# Mutating a nanobody against a DUF2283 domain-containing protein

The starting design was a nanobody modelled across helix, strand and loop residues of a DUF2283 domain-containing protein from Chthonomonadetes. All structures and effects on binding were computed, and none was measured.

Target sequence: MPSFELRYDEDNDVLEVTFASPDERLARSFALNDHIFLYADPSFNILAGMAFYNYSSLLLVSETELTELAGLSEAQRQACLNLLLDRPASLFFDLTDPDQLIARVIAPDLEPLVLSSYP

Starting nanobody: QVQLVESGGGLVQAGGSLRLSCAASGFTGGKKIVHWYRQAPGKEREWVAAISTKDGSTHYADSVKGRFTISRDNAKNTVYLQMNSLKPEDTAVYYCNVINLLRGGGIYNYWGQGTQVTVSA

In silico complex, binder last:
């Protein structure tokens, strides 16, 4: 099971996700579109984190386009899509049409029993 | 504890209407996004509609636009799905899904048990 830490900034509507064992010296910020960012190495082998701006709005819509992937070389675009198809990225969005660069932002389906920790 | 209870499903003839309810209890704050999903036998779960409890914004799948309306009653902590002009292809188990976005970083994703909707020709 991948380890990650979540931080949701309600005032700015930003979800930040940090994945276990990131070497931050290797990670770079890459935009998928105006709202969704990856922190990954330039070759898209290791995903160190993700950021979702306007996260509650992203959760409302059925689809979002990953517009910045169209500007990558074919090799880099395919490497990025492969990274996004697998865990841990797939916990946070579903590539519903990778050929058209379309995804749906989702909330991770974590254990319901975390609920019992509410006071 | 958080609980979600769907109700309002049943058998109805094509062209008819049903109203589904998703009653929520045990939530203690945060922004909530409420979805309805449906799943027909042998098919993948399909997103139907969403509402934000913050500003009341709504969104619909193309297959249900103009026929279904999602709404909320804040006093009862209940979200409704009004389904009009029902078709046999709307037959499915309908699930309420609540995503609670808590200040300080918590994201919690809750699912109800589902309510059966059957639309006969």
């Amino acid at each position: 099971m991948p380890s990650f830490e979540l931080r949701y900034d309600e005032d700015n509507d930003v979800l930040e996700v940090t994945f276990a064992s990131p070497d931050e010296r290797l990670a770079r910020s890459f935009a998928l579109n105006d709202h969704i960012f990856l922190y990954a190495d330039p070759s898209f082998n290791i995903l160190a984190g993700m950021a979702f701006y306007n996260y509650s709005s992203l959760l409302l819509v059925s689809e979002t386009e990953l517009t910045e992937l169209a500007g990558l070389s074919e090799a880099q675009r395919q490497a990025c899509l492969n990274l996004l198809l697998d865990r841990p990225a797939s916990l946070f969005f579903d590539l519903t049409d990778p050929d058209q660069l379309i995804a749906r932002v989702i909330a991770p389906d974590l254990e319901p029993l975390v609920l019992s920790s509410y006071p | 504890q958080v609980q979600l209870v769907e109700s309002g499903g049943g058998l109805v003839q094509a062209g008819g209407s049903l109203r589904l309810s998703c009653a929520a209890s045990g939530f203690t704050g945060g922004k909530k996004i409420v979805h309805w999903y449906r799943q027909a036998p042998g098919k993948e779960r399909e997103w139907v509609a969403a509402i934000s409890t913050k500003d009341g914004s709504t969104h619909y799948a193309d297959s249900v636009k103009g026929r279904f309306t999602i709404s909320r009653d804040n006093a009862k902590n209940t979200v409704y799905l009004q389904m009009n002009s029902l078709k046999p292809e709307d037959t499915a188990v309908y699930y309420c899904n609540v995503i609670n976005l808590l200040r300080g970083g918590g994201i919690y994703n809750y699912w109800g048990q589902g309510t059966q909707v059957t639309v006969s020709a």

Residues were numbered sequentially along each chain, without an antibody scheme. The nanobody's first two binding loops, CDR1 and CDR2, gathered around the target's helical Leu59 and Leu60, while its framework Trp47 lay against target Ser62 and Arg104. The third loop, CDR3, followed the target strand bearing Tyr8 and covered neighbouring nonpolar side chains. Each variant was made from, and compared with, the best design so far, termed the incumbent.

## Variant 1

Alanine 50 was mutated to glycine and isoleucine 51 to leucine; the former had rested against target Leu60, which the latter only grazed. Predicted binding was essentially unchanged, and the incumbent stayed. Both new residues merely brushed Leu60, and binder Ser52 lost its contact there, apparently at little cost.

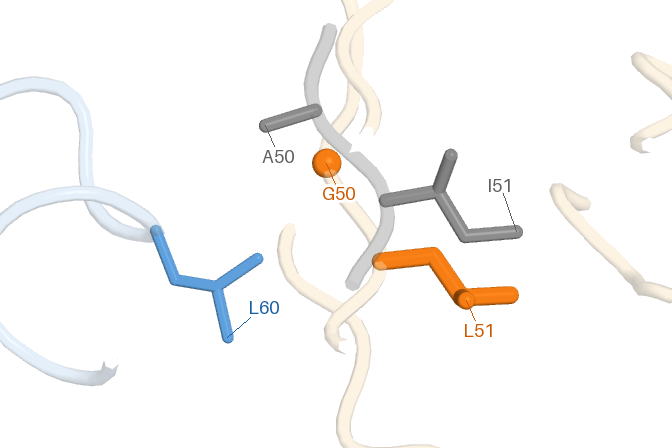
Alanine 50 to glycine and isoleucine 51 to leucine beside target Leu60, with old side chains gray, new ones orange and target residues blue. These views use one predicted model apiece and draw its polar contacts as dashes; only those that persist from model to model count as bonds in the text.

## Variant 2

Isoleucine 99, which contacted target Leu59 and Ala107, was changed to leucine, and tyrosine 108, which contacted target Val114 and Leu115, to arginine. The modelled interface deteriorated, and neither mutation was kept. No reliable pose emerged, but altered branching or a charge beside nonpolar residues could have been responsible.

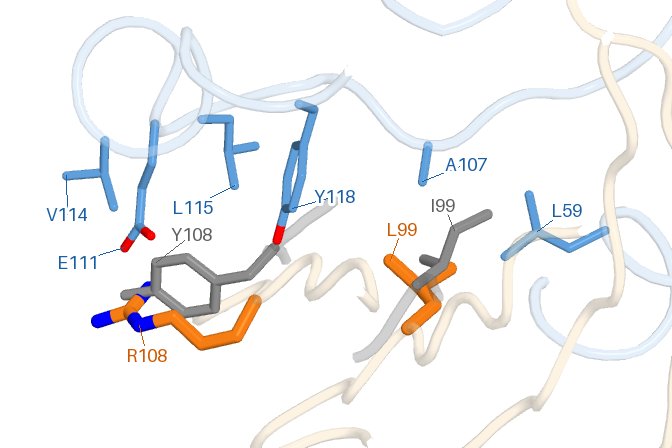
Isoleucine 99 to leucine and tyrosine 108 to arginine, with target Leu59, Ala107, Val114 and Leu115.

## Variant 3

Alanine 50, against target Leu60, was mutated to valine, and isoleucine 51, at its fringe, to arginine. By the model, this variant was less likely to bind, and it was dropped. Its placement was uncertain, so crowding by the larger side chains remained a conjecture.

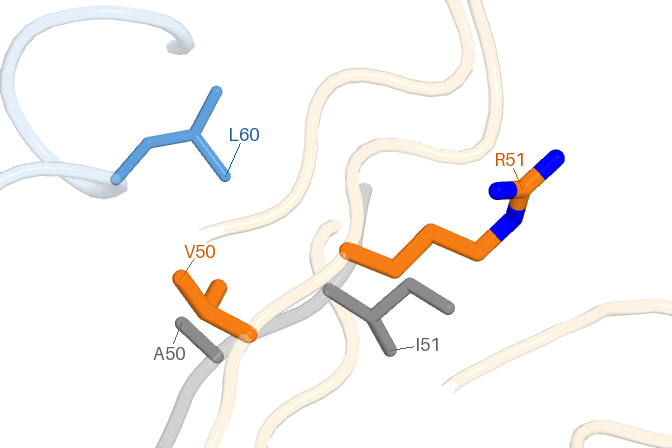
Alanine 50 to valine and isoleucine 51 to arginine, near target Leu60.

## Variant 4

Arginine 103 to asparagine replaced a residue that touched target Glu10 and formed a salt bridge with Asp11. Isoleucine 107 to valine shortened one lying against target Leu6, Leu15 and Tyr55. The modelled interface improved, making this the incumbent.

Asn103 traded the salt bridge for a hydrogen bond to the Glu10 backbone, and Val107 retained its predecessor's partners. Binder Gly104 gained a backbone hydrogen bond with target Tyr8, and binder Tyr108 reached target Pro112. The added backbone bonding plausibly outweighed the lost charge pair, although neither mutation was tested alone.

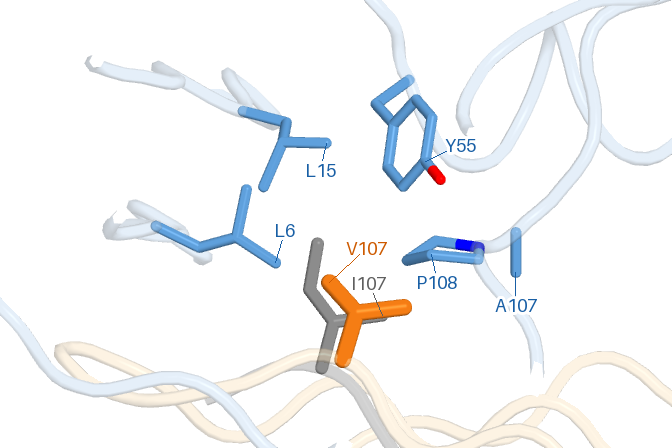
Isoleucine 107 to valine among target Leu6, Leu15 and Tyr55.

## Variant 5

Isoleucine 99, beside target Leu59 and Ala107, was changed to methionine, and leucine 101, nestled among target Tyr8, Tyr55, Ser56 and Leu59, to phenylalanine. The pair was predicted to diminish binding sharply and was discarded. The complex could not be modelled confidently; a longer chain or a rigid ring may have fitted poorly around Leu59.

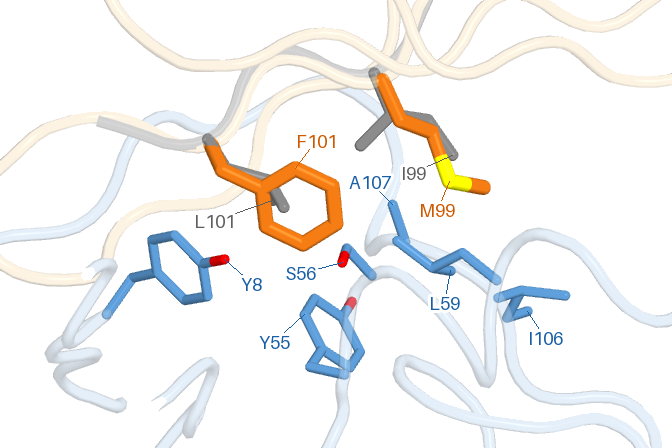
Isoleucine 99 to methionine and leucine 101 to phenylalanine, overlaid on the earlier pose with target Tyr8, Tyr55, Leu59 and Ala107.

## Variant 6

Glycine 105, whose backbone hydrogen-bonded to that of target Tyr8, was mutated to leucine, and glycine 106, which had no steady partner, to isoleucine. The modelled interface deteriorated, leaving the incumbent in place. No dependable pose was found. Glycine permits tight backbone turns, which two bulky replacements may have hindered.

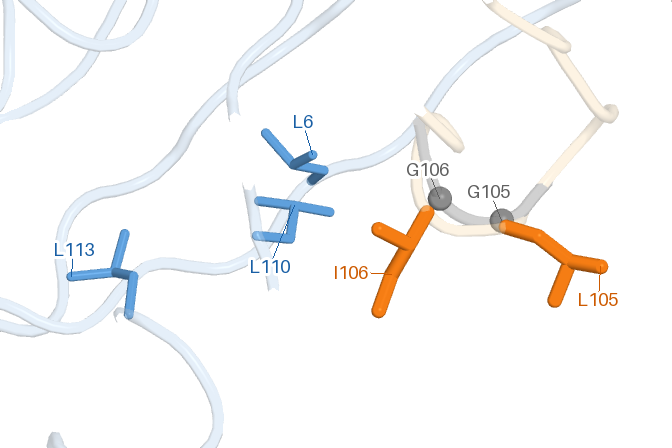
Glycine 105 to leucine and glycine 106 to isoleucine, with target Leu6, Leu110 and Leu113.

## Variant 7

Asparagine 103 to methionine and asparagine 109 to serine replaced residues hydrogen-bonded to the target backbone at Glu10 and Ala107, respectively. The model rated binding less likely, and both asparagines stayed. The new contacts were uncertain, but methionine lacks the amide and serine may have been too short to substitute for it.

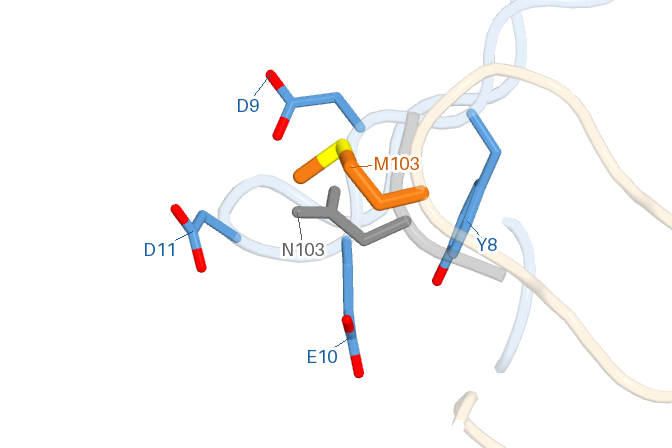
Asparagine 103 to methionine beside target Tyr8, Asp9, Glu10 and Asp11.

## Variant 8

Leucine 101, seated against target Tyr8, Tyr55, Ser56 and Leu59, was changed to threonine, and the unengaged glycine 106 to isoleucine. The modelled interface deteriorated severely, and the variant was set aside. It lacked a trustworthy pose. Small, polar threonine may have underfilled the site, or isoleucine may have distorted the loop.

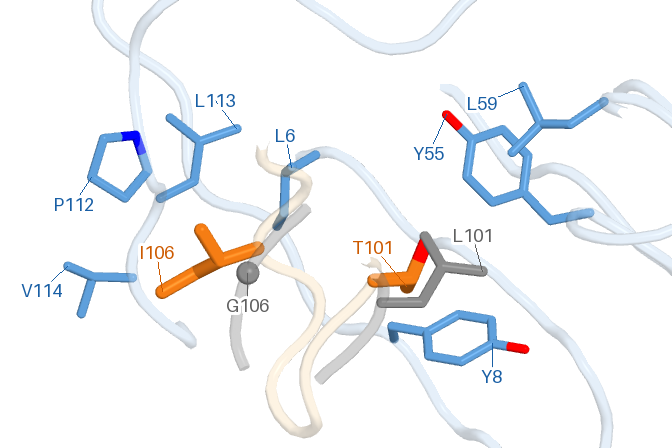
Leucine 101 to threonine and glycine 106 to isoleucine, superimposed on the earlier pose with target Leu6, Tyr8, Tyr55 and Leu59.

## Variant 9

Threonine 53, a CDR2 residue with no persistent target contact, was mutated to valine. This was predicted to boost binding and was carried forward. Valine made no steady contact either, and binder Tyr108 lost target Pro112, so the contacts did not explain the gain.

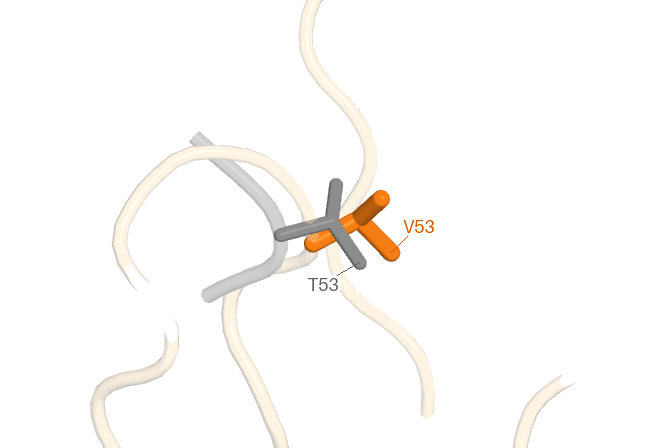
Threonine 53 to valine, with no target residue near enough to draw.

## Variant 10

Valine 107, against target Leu6, Leu15 and Tyr55, was returned to isoleucine. Asparagine 109, now hydrogen-bonded to the backbone of target Ala107 and Pro108, was changed to glutamate. Binding became far less likely by the model, and the incumbent stood. No pose was reliable. Since the starting design had accommodated isoleucine, suspicion fell on glutamate, whose charged side chain cannot donate hydrogen bonds to backbone carbonyls.

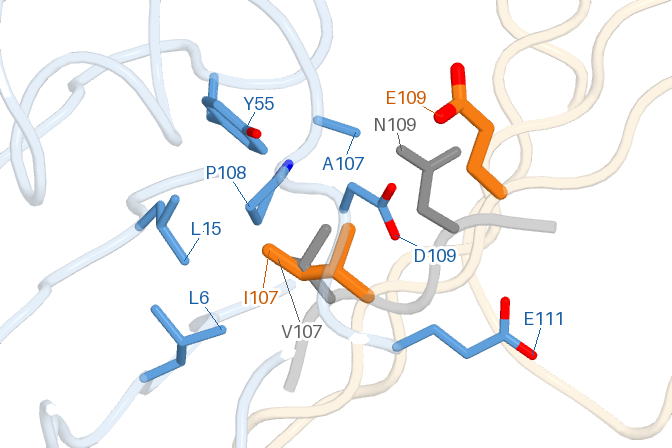
Valine 107 to isoleucine and asparagine 109 to glutamate, with target Leu6, Tyr55, Ala107 and Pro108.

## Variant 11

Leucine 101, in its site between target Tyr8 and the helix, was mutated to tryptophan, and tyrosine 110, then against target Leu113, to arginine. These mutations were predicted to diminish binding greatly and were rejected. The nanobody could not be placed with confidence. Tryptophan was possibly too large, while arginine may have sacrificed a nonpolar contact.

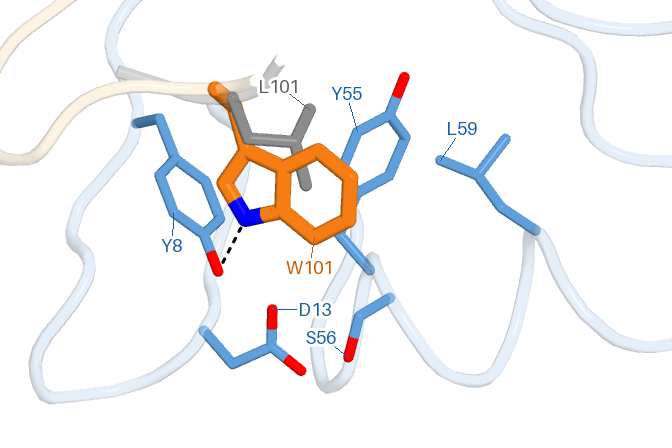
Leucine 101 to tryptophan among target Tyr8, Tyr55, Ser56 and Leu59.

## Variant 12

Glycine 104, whose backbone hydrogen-bonded to target Arg7 and Tyr8, was changed to serine, and glycine 106, now grazing target Leu6 and Tyr8, to isoleucine. The modelled interface deteriorated markedly, so both glycines were retained.

Neither new residue held a steady contact. Binder Gly105 also lost its bond to target Tyr8, and binder Val107 lost target Leu15, suggesting that the loop had shifted off the strand. A new hydrogen bond from binder Tyr37 to target Arg104 did not compensate.

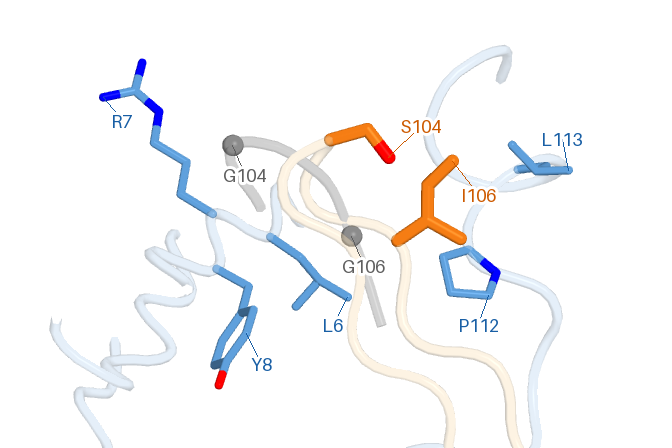
Glycine 104 to serine and glycine 106 to isoleucine, along target Leu6, Arg7 and Tyr8.

## Variant 13

Isoleucine 33, lying on target Ser56, Leu59 and Leu60, was mutated to proline, and isoleucine 99, on target Leu59 and Ala107, to glutamate. The model judged the variant much less likely to bind, and it went no further. Its pose was unresolved. Proline may have disturbed the backbone, and burying glutamate against nonpolar residues would probably have been costly.

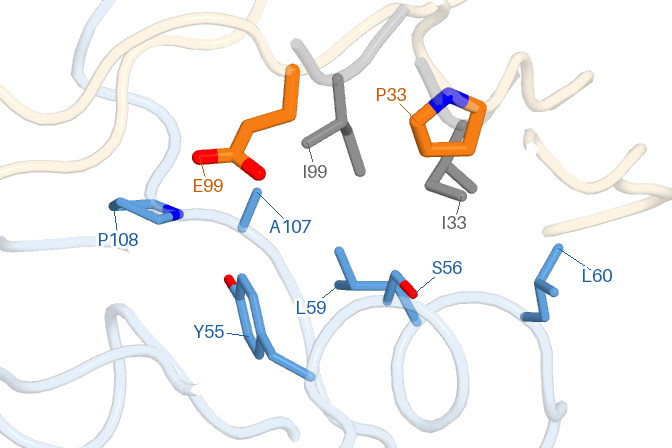
Isoleucine 33 to proline and isoleucine 99 to glutamate, placed on the earlier pose with target Ser56, Leu59, Leu60 and Ala107.

## Variant 14

Serine 52, touching target Leu60, was changed to asparagine, and glycine 105, backbone-bonded to target Tyr8, to alanine. The modelled interface improved, and the variant became the incumbent.

Asn52 stayed against Leu60, whereas Ala105 lost the backbone bond and only brushed target Leu6. Binder Val107 lost target Leu15 and Tyr55. Binder Lys31, however, gave up a hydrogen bond to target Ser56 and regained its starting contacts with Glu10 and salt bridge with Asp13. That rearrangement may have offset the losses, but neither mutation could be credited separately.

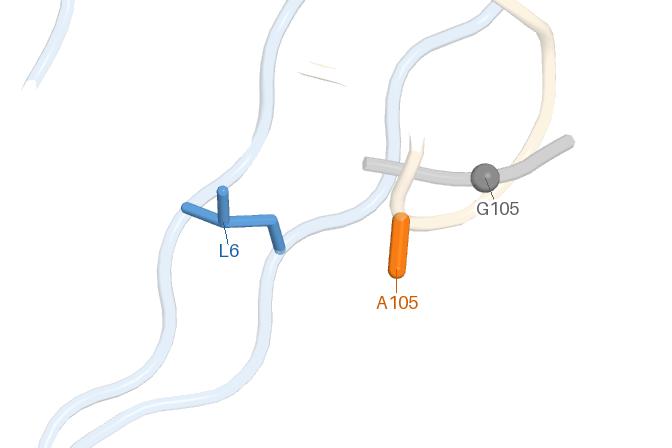
Glycine 105 to alanine near target Leu6.

## Variant 15

Serine 57, which skimmed target Leu60, was mutated to glutamate, and leucine 102, in marginal contact with target Tyr8 and Glu10, to arginine. Together they were predicted to boost binding, and both were adopted. Glu57 now rested against Leu60, while Arg102 remained peripheral. Glutamate's longer reach may have helped, as may a positive charge near the target's acidic loop, although Arg102 formed no salt bridge.

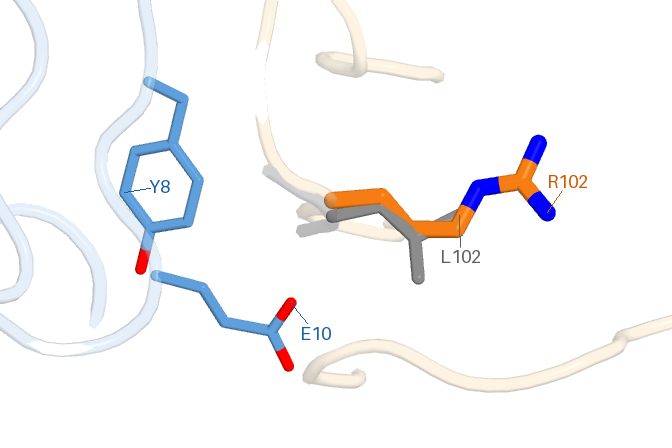
Leucine 102 to arginine beside target Tyr8 and Glu10.

## Variant 16

Glutamate 57, against target Leu60, was shortened to aspartate, and asparagine 103, which contacted target Glu10 and bonded to its backbone, to glycine. The modelled interface deteriorated, and the incumbent remained. Asp57 scarcely reached Leu60. Gly103 hydrogen-bonded to Glu10 through its own backbone, but neither it nor binder Lys31 nestled against that residue any longer. Thinner contact at either site could have explained the decline.

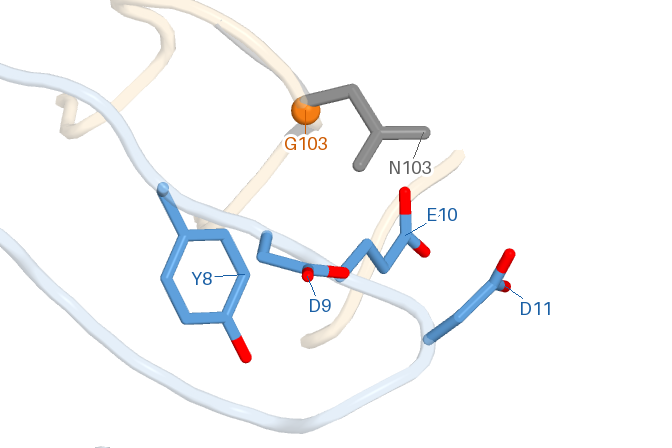
Asparagine 103 to glycine beside target Tyr8, Asp9, Glu10 and Asp11.

## The final design and the target's preferences

Variant 15 was the best design overall, with a confidently modelled interface, and was predicted to be far more likely to bind than the start. It carried serine 52 to asparagine, threonine 53 to valine, serine 57 to glutamate, leucine 102 to arginine, arginine 103 to asparagine, glycine 105 to alanine and isoleucine 107 to valine.

Final sequence: QVQLVESGGGLVQAGGSLRLSCAASGFTGGKKIVHWYRQAPGKEREWVAAINVKDGETHYADSVKGRFTISRDNAKNTVYLQMNSLKPEDTAVYYCNVINLRNGAGVYNYWGQGTQVTVSA

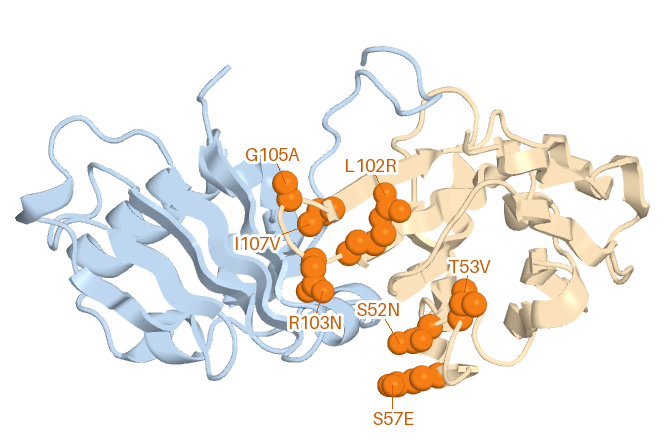
The final complex, with the target pale blue, the nanobody pale orange and side chains differing from the start as orange spheres.

Because most mutations came in pairs, preferences at single positions remained inferences. The predictions favoured medium-sized aliphatic side chains at binder positions 33, 99 and 101 against the target helix, and at 107 beside target Leu6. Around target Leu60 they favoured a small residue at binder position 50, flanked by Asn52, Glu57 and His59, with valine at the non-contacting position 53. Binder His35 bonded to the helix backbone, and framework Tyr37 and Trp47 met target Arg104.

The favoured polar contacts were largely with the target backbone: binder Lys31 and Asn103 with Glu10, binder Gly104 with Tyr8, and binder Asn109 with Ala107 and Pro108. Within CDR3, the predictions accommodated arginine at 102 and alanine at 105 but favoured keeping glycine at 104 and 106. They disfavoured variants with aromatic or small polar residues at 101, glutamate at 99 or 109, proline at 33, arginine at 51, 108 or 110, or bulky side chains in the glycine-rich turn.